# Designing a minibinder against a DUF4288 protein

The target is a DUF4288 domain-containing protein from Myxococcota.

Target sequence: MSMEYWFKARLEFADKAAIKAARKELAEEGYQDHEDNLLCESELKWSGTVLEVDARGSMPYSCFEISSDVLRLYAQHATGGEALAINIEDGCGERHLAGGEEEELADEEVDALRKEYGWQEPG

Starting binder: MRRLRRIIRFLRRAQRSFRKRMKRFFRKLARSGRLGRVTPEEILRQAREIFEDLMEAFRKFVR

The predicted pose of the binder on its target:
């Protein structure tokens, strides 16, 4: 089953070595070529050592979980910013902070993000 | 240990999704005036459908 999602991220890295370390871990953990990783390089916008992601659409829940883990691994190697993995359809999500801490998004924050996304509650 | 943490994160997210989908089900019943007439069988059917969907995703996640 597919669901509406939004990956919204801005992550700052200290240098290119930090980015290489993130990519090395992604490869070692099997995410680089994982069939359910839908955050391919074309979805990643690099400006020097800053990563931006603004990807939205519909994907299977397993793809959402794997792609959210990719963002988490990038965030673990970042020195600033955050990455949001939002299950728009179900109204929940996670924040991955630079340095690796993870938070559940509060309901009112998800409501605001759904509004920004343009989500219309079915029925 | 790393694998176990991944599984626990998945299950935590799935539990949130289940809760939200069930809440949506009850909200629809309330809007149609049928909340007081819902049967345990209807509740279990809805819960089973959501659970099966999440189990499908879990099987792919751990593959």
């Amino acid at each position: 089953m597919s669901m509406e999602y939004w990956f919204k991220a801005r992550l700052e890295f200290a240098d290119k070595a930090a980015i290489k370390a993130a990519r090395k871990e992604l490869a070692e953990e099997g995410y680089q070529d994982h069939e359910d990783n839908l955050l391919c390089e074309s979805e990643l916008k690099w400006s020097g050592t800053v990563l931006e992601v603004d990807a939205r659409g519909s994907m299977p829940y397993s793809c959402f979980e794997i792609s959210s883990d990719v963002l988490r691994l990038y965030a673990q190697h970042a020195t600033g910013g955050e990455a949001l993995a939002i299950n728009i359809e179900d109204g929940c999500g996670e924040r991955h902070l630079a340095g690796g801490e993870e938070e559940e998004l509060a309901d009112e924050e998800v409501d605001a993000l759904r509004k920004e996304y343009g989500w219309q509650e079915p029925g | 240990m790393r694998r176990l943490r991944r599984i626990i994160r998945f299950l935590r997210r799935a539990q949130r999704s289940f809760r939200k989908r069930m809440k949506r089900f009850f909200r629809k019943l309330a809007r149609s005036g049928r909340l007081g007439r819902v049967t345990p069988e209807e509740i279990l059917r809805q819960a089973r459908e959501i659970f099966e969907d999440l189990m499908e995703a879990f099987r792919k996640f751990v593959r």

All structures and binding outcomes here come from computation, and none has been measured.

## The first helix and the binder's far end

Q: Binder Arg27, on the first helix, forms a salt bridge with target Glu121. What does R27W do?

A: Predicted binding is essentially unchanged, so the starting design remains the incumbent. Tryptophan rests against Glu121, which suggests that this charge pair is replaceable.

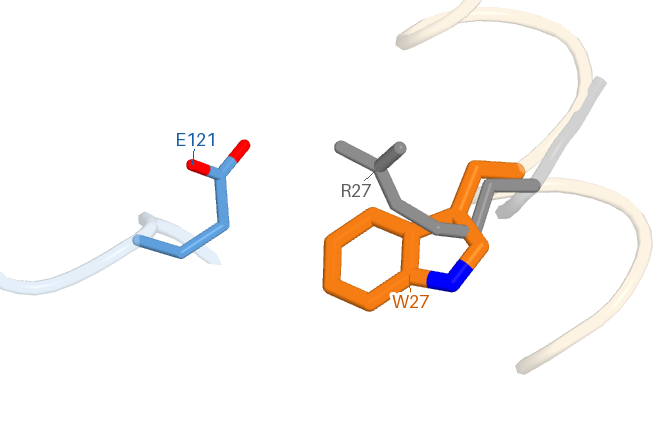
R27W beside target Glu121, with the old side chain gray, the new one orange and the target residue blue. Each close-up shows one of several predicted models, with close polar atoms joined by dashes; the text counts only contacts that most of the models share.

Q: Midway along that helix, binder Ser17 hydrogen-bonds to target Asp90. What comes of S17V?

A: It is predicted to improve binding greatly, and this design becomes the incumbent. Valine gives up the hydrogen bond and packs against target Tyr61. Covering an aromatic ring with a small hydrophobic group is probably worth more than a polar contact that water can also supply.

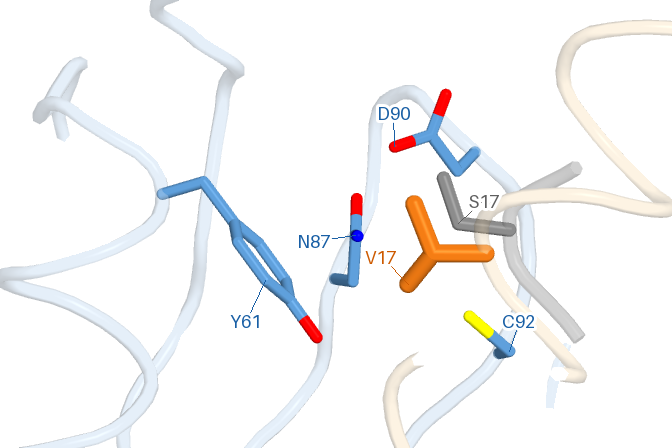
S17V among target Tyr61, Asn87, Asp90 and Cys92.

Q: Late in the second helix, binder Lys60 touches target Ser62 and makes a backbone hydrogen bond to target His34. How does K60F fare?

A: Modelled binding holds level, and the change is not kept. The ring lies against target His34 and Ile66, apparently an even trade for lysine's contacts.

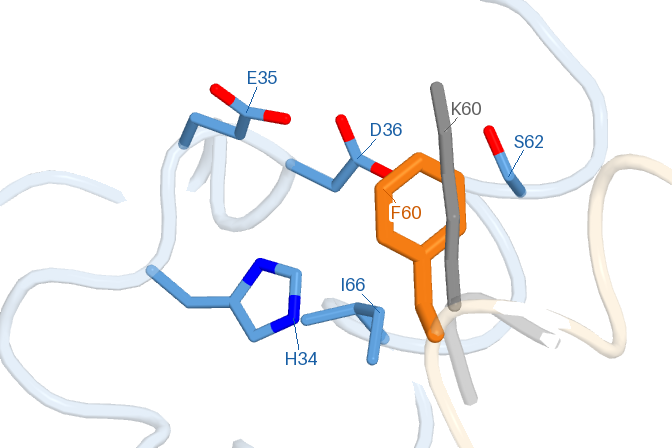
K60F near target His34, Ser62 and Ile66.

Q: Binder Met1 and Lys23 have no lasting target contacts, while Lys60 meets target His34 and Ser62. What about M1S/K23E/K60F?

A: Together they are predicted to improve binding, and all three enter the incumbent. Binder Phe60 now contacts target Gly30, Tyr31, His34 and Ile66, while the other two positions stay unengaged. Since K60F alone is neutral, its companions seem to matter, though the contacts do not show how.

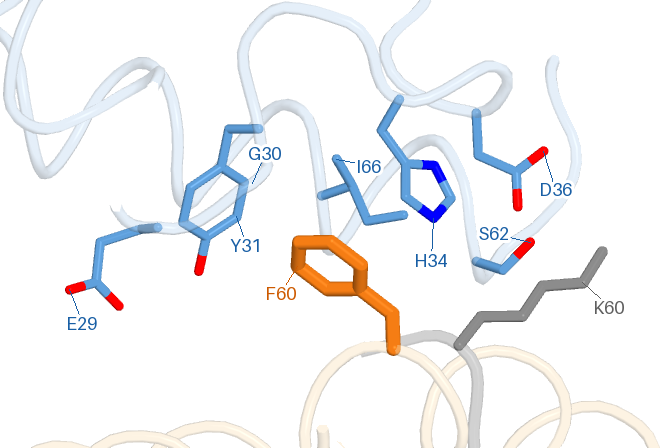
K60F with target Gly30, Tyr31, His34 and Ile66.

## Around target Tyr61 and Ile66

Q: Binder Arg16 pairs with target Glu94 and Glu104 and touches Cys92. Binder Val17 meets target Tyr61 and Asp90, and binder Phe60 covers the target's His34 and Ile66 patch. What follows from R16Y/V17I/F60K?

A: This design is predicted to impair binding severely. Tyrosine keeps only target Cys92, isoleucine stays on Tyr61, lysine returns to Ser62, and the binder shifts position. Lost salt bridges and lost aromatic packing may both contribute.

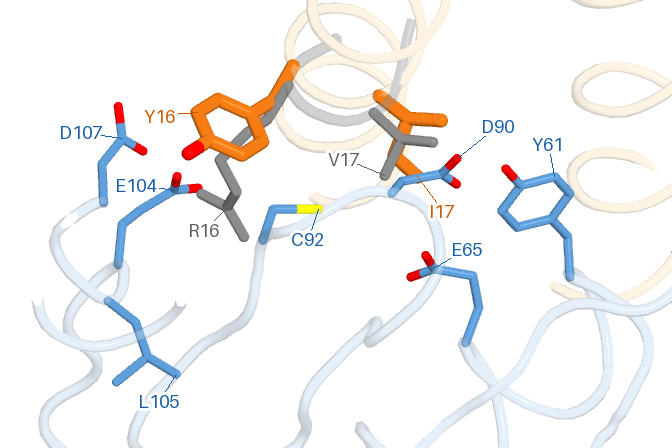
R16Y/V17I near target Tyr61, Asp90, Cys92 and Glu104.

Q: Binder Ala57 sits against target Ser62, whereas binder Arg31 and Arg63 lack stable partners. What is the effect of R31Y/A57R/R63S?

A: The combination is predicted to impair binding, and the incumbent stands. Of the new residues only Arg57 engages the target, at Tyr61, while binder Phe10 loses its contact with that ring. A long side chain may disturb packing that alanine leaves intact.

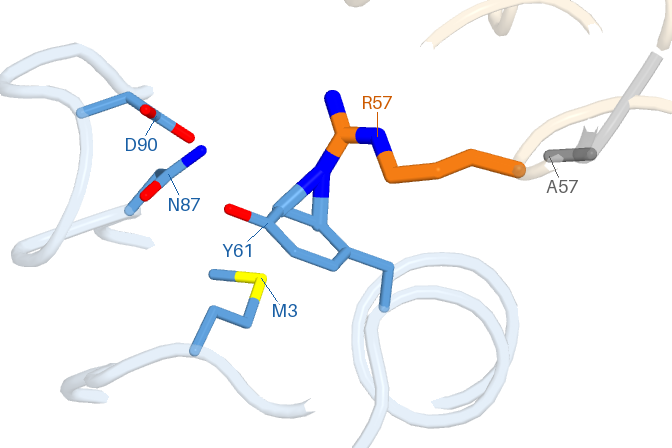
A57R near target Met3, Tyr61 and Asp90, with the old binder laid onto the new pose.

Q: Binder Arg2 and Arg21 form salt bridges with target Glu29 and Asp90 respectively, and binder Asp53 contacts target Met1. How does R2G/R21V/D53E compare?

A: Predicted binding weakens, so the changes are dropped. Binder Val21 and Glu53 both reach target Tyr61, but binder Phe10 and Leu54 leave it, and both salt bridges disappear. The added packing probably fails to repay those losses.

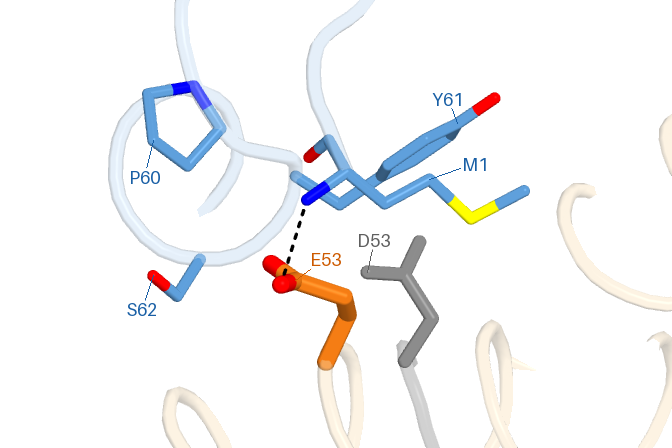
D53E beside target Met1, Pro60, Tyr61 and Ser62.

Q: Binder Lys20 touches target Cys92 and pairs with Asp107, binder Leu54 leans on target Tyr61, and binder Phe60 spans the patch around target His34. What does K20A/L54I/F60M bring?

A: It is predicted to impair binding and is set aside. Alanine touches target Asp90, isoleucine retains Tyr61, and methionine keeps only Ile66. The missing charge pair and the smaller covered patch are both plausible causes.

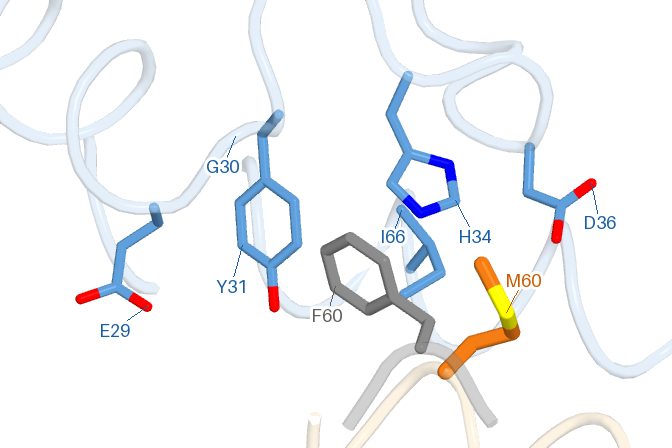
F60M near target Gly30, Tyr31, His34 and Ile66.

Q: Binder Arg6 pairs with target Glu29, and binder Leu54 and Phe60 lie on target Tyr61 and the His34 patch. What happens with R6Y/L54Q/F60W?

A: A large loss of binding is predicted, leaving the incumbent in place. Tyrosine meets target Asp69, glutamine only grazes Tyr61, and tryptophan covers much of phenylalanine's patch. A polar residue may suit position 54 poorly, though the lost salt bridge or the bulkier ring could also matter.

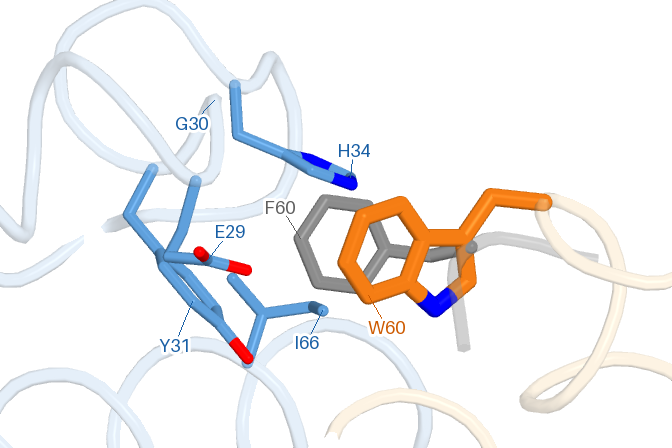
F60W with target Tyr31, His34 and Ile66.

Q: Binder Val17 contacts target Tyr61 and Asp90, binder Phe60 covers the target's His34 patch, and binder Phe61 rests on target Glu65 and Ile66. Where does V17S/F60K/F61Y lead?

A: The design is predicted to impair binding sharply and is discarded. Serine regains its hydrogen bond to target Asp90, and lysine scarcely reaches the target. Binder Tyr61 preserves the old packing and adds a hydrogen bond to target Asp69. Given the effect of S17V alone, losing valine probably explains much of the decline.

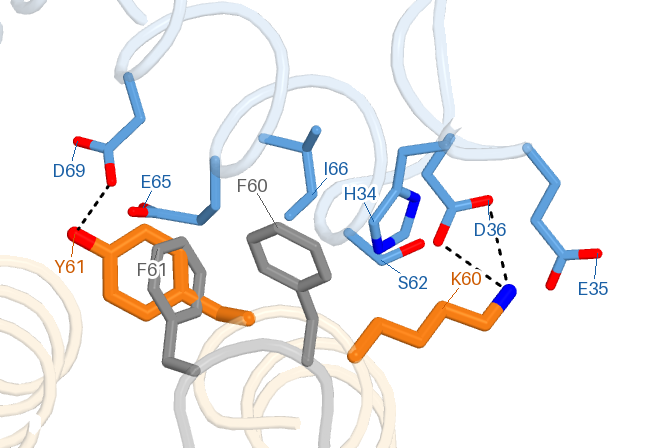
F60K/F61Y near target Asp36, Ser62, Glu65, Ile66 and Asp69.

## The basic residues of the first helix

Q: Binder Lys28 makes no persistent contact with the target. What does K28Q do?

A: Computed binding stays about the same, and lysine is retained. Glutamine finds no partner either, so this charge appears to matter little.

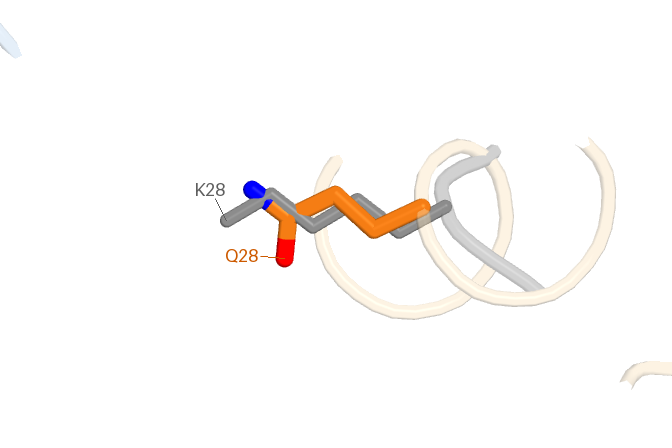
K28Q, with no target residue close enough to draw.

Q: Binder Arg2 and Arg21 pair with target Glu29 and Asp90, while binder Arg19 brushes target Glu104. How does R2H/R19Y/R21L fare?

A: These changes are predicted to impair binding greatly and are not adopted. The binder cannot be placed reliably, so its new contacts are unknown. Removing three arginines plausibly weakens its attraction to this acidic surface.

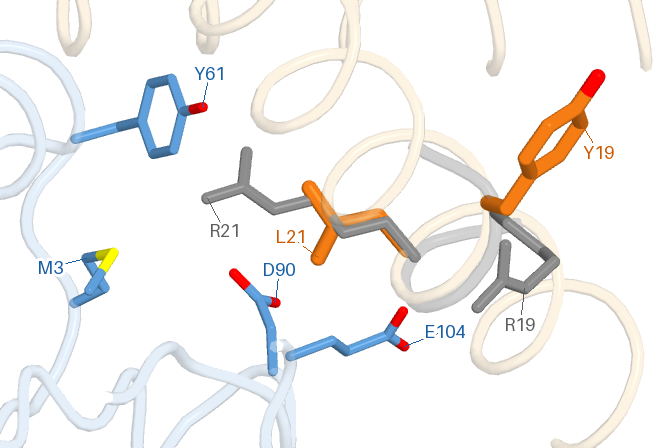
R19Y/R21L laid onto the earlier design's pose, near target Tyr61, Asp90 and Glu104.

Q: Binder Arg9 lies against target Glu102 and the similarly charged Arg72. Binder Arg31 has no regular partner, and binder Leu54 touches target Tyr61. What about R9E/R31M/L54P?

A: Predicted binding falls steeply, and the incumbent stays. Glutamate puts a negative charge beside target Glu102, methionine remains unengaged, and proline still touches target Tyr61. Charge repulsion could be responsible, as could strain in the second helix, since proline lacks the backbone hydrogen-bond donor that helices rely on.

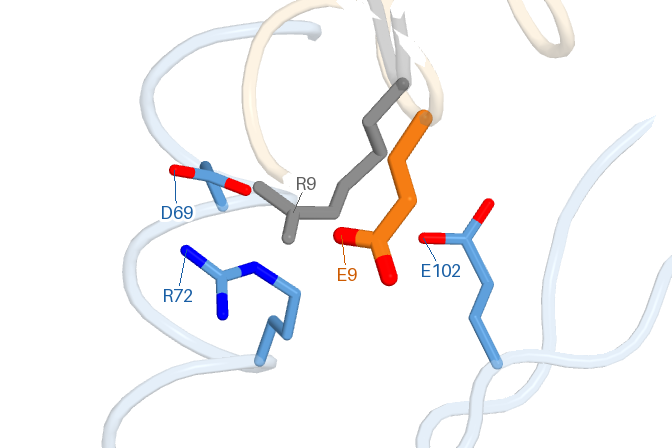
R9E among target Asp69, Arg72 and Glu102.

## Both helices along target residues 61 to 69

Q: Binder Phe61 packs against target Glu65 and Ile66, while binder Gln15 and Val62 have no lasting contacts. What results from Q15G/F61Y/V62M?

A: This design is predicted to improve binding and becomes the incumbent. Tyrosine keeps the packing and hydrogen-bonds to target Asp69, while glycine and methionine stay unengaged. Binder Arg13, Ala14 and Lys20 also gain hydrogen bonds, although binder Arg6 and Arg16 each lose a salt bridge. The new hydroxyl is a plausible contributor, perhaps masked earlier by V17S/F60K, but F61Y is never tested alone.

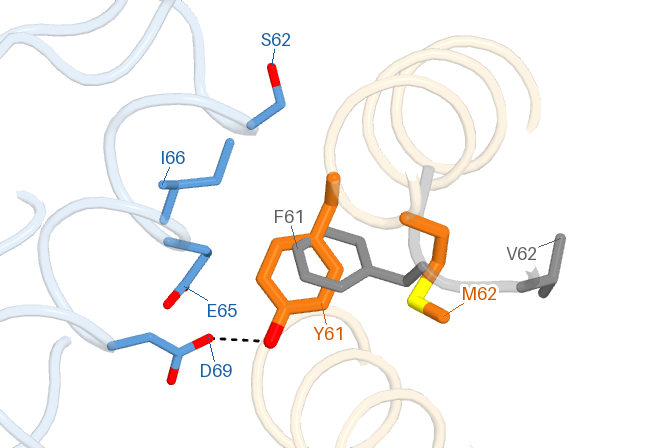
F61Y/V62M near target Glu65, Ile66 and Asp69, with the old binder laid onto the new pose.

Q: Binder Val17 rests on target Tyr61, and binder Ala57 and Phe60 now both touch target Ser62. How does V17M/A57Q/F60K compare?

A: It is predicted to impair binding markedly and is not carried forward. Methionine spreads over target Met1, Tyr61 and Asp90, glutamine adds hydrogen bonds to target Tyr61 and Ser62, and lysine makes only glancing contact. Binder Arg13 loses its salt bridge to target Glu94. The longer side chains may gain local contacts at the expense of the overall fit.

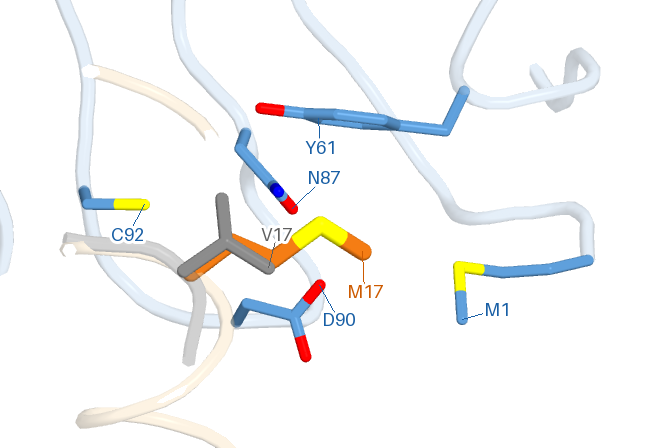
V17M beside target Met1, Tyr61 and Asp90.

Q: Binder Arg9 adjoins target Arg72, binder Arg21 pairs with target Asp90, and binder Tyr61 hydrogen-bonds to target Asp69. What does R9D/R21H/Y61F do?

A: Much weaker binding is predicted, so the incumbent holds. Aspartate sits near target Glu102, histidine replaces the salt bridge with hydrogen bonds to target Tyr61 and Asp90, and phenylalanine touches Asp69 without bonding to it. As with R9E, repulsion is a reasonable suspect, but any of the changes could contribute.

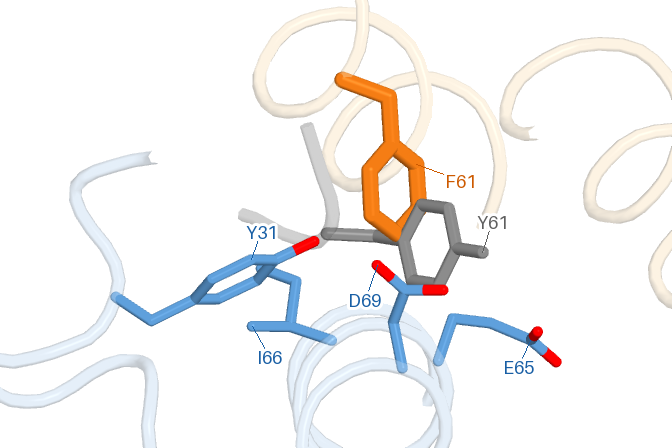
Y61F near target Tyr31, Ile66 and Asp69, with the old binder laid onto the new pose.

Q: Binder Arg6 skims target Tyr31 and Ile66, the backbone of binder Ala14 hydrogen-bonds to target Tyr61, and binder Phe60 meets target Ser62. What comes of R6K/A14G/F60M?

A: The set is predicted to impair binding and is left behind. Lysine stays marginal, glycine hardly meets target Tyr61, and methionine keeps Ser62. The lost hydrogen bond, glycine's tendency to loosen helices, or the missing ring may account for it.

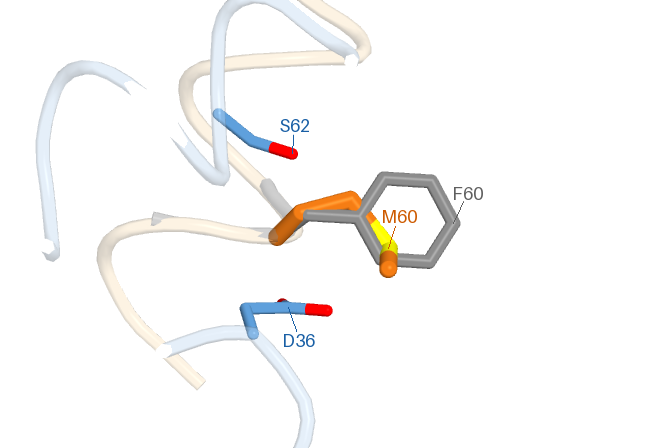
F60M beside target Asp36 and Ser62.

## The whole interface

The best design is the incumbent formed by Q15G/F61Y/V62M. It carries M1S/Q15G/S17V/K23E/K60F/F61Y/V62M in all, has a confidently modelled interface, and is predicted to bind far better than the start.

Final binder: SRRLRRIIRFLRRAGRVFRKRMERFFRKLARSGRLGRVTPEEILRQAREIFEDLMEAFRFYMR

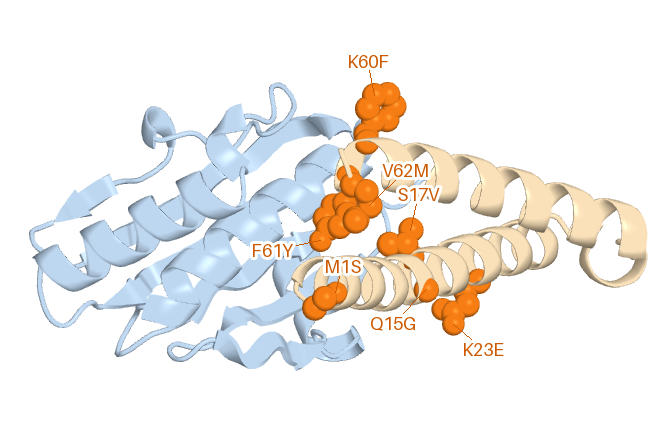
The final complex, with the target pale blue, the binder pale orange and side chains that differ from the start as orange spheres.

The predictions favor compact hydrophobic packing around target Tyr61. Binder Val17 has the clearest support, as the only change to help in isolation, and binder Phe10 and Leu54 share that ring, with small alanines nearby at 14 and 57. At the end of the binder's second helix, they favor Phe60 and a tyrosine at 61 that can hydrogen-bond to target Asp69, though support for both comes from combined changes.

Around this core, the target's acidic surface appears to want positive side chains. Binder Arg13 pairs with target Glu65, Asp69, Glu94 and Glu102, while binder Arg2, Arg16, Lys20 and Arg21 pair with target Glu29, Glu94, Asp107 and Asp90 respectively. Binder positions 27 and 28 each tolerate the uncharged replacement tried.

With the caution that these changes come in groups, the predictions argue against removing those paired charges, placing an acid at binder position 9, enlarging 17 beyond valine or 57 beyond alanine, and putting glutamine or proline at 54.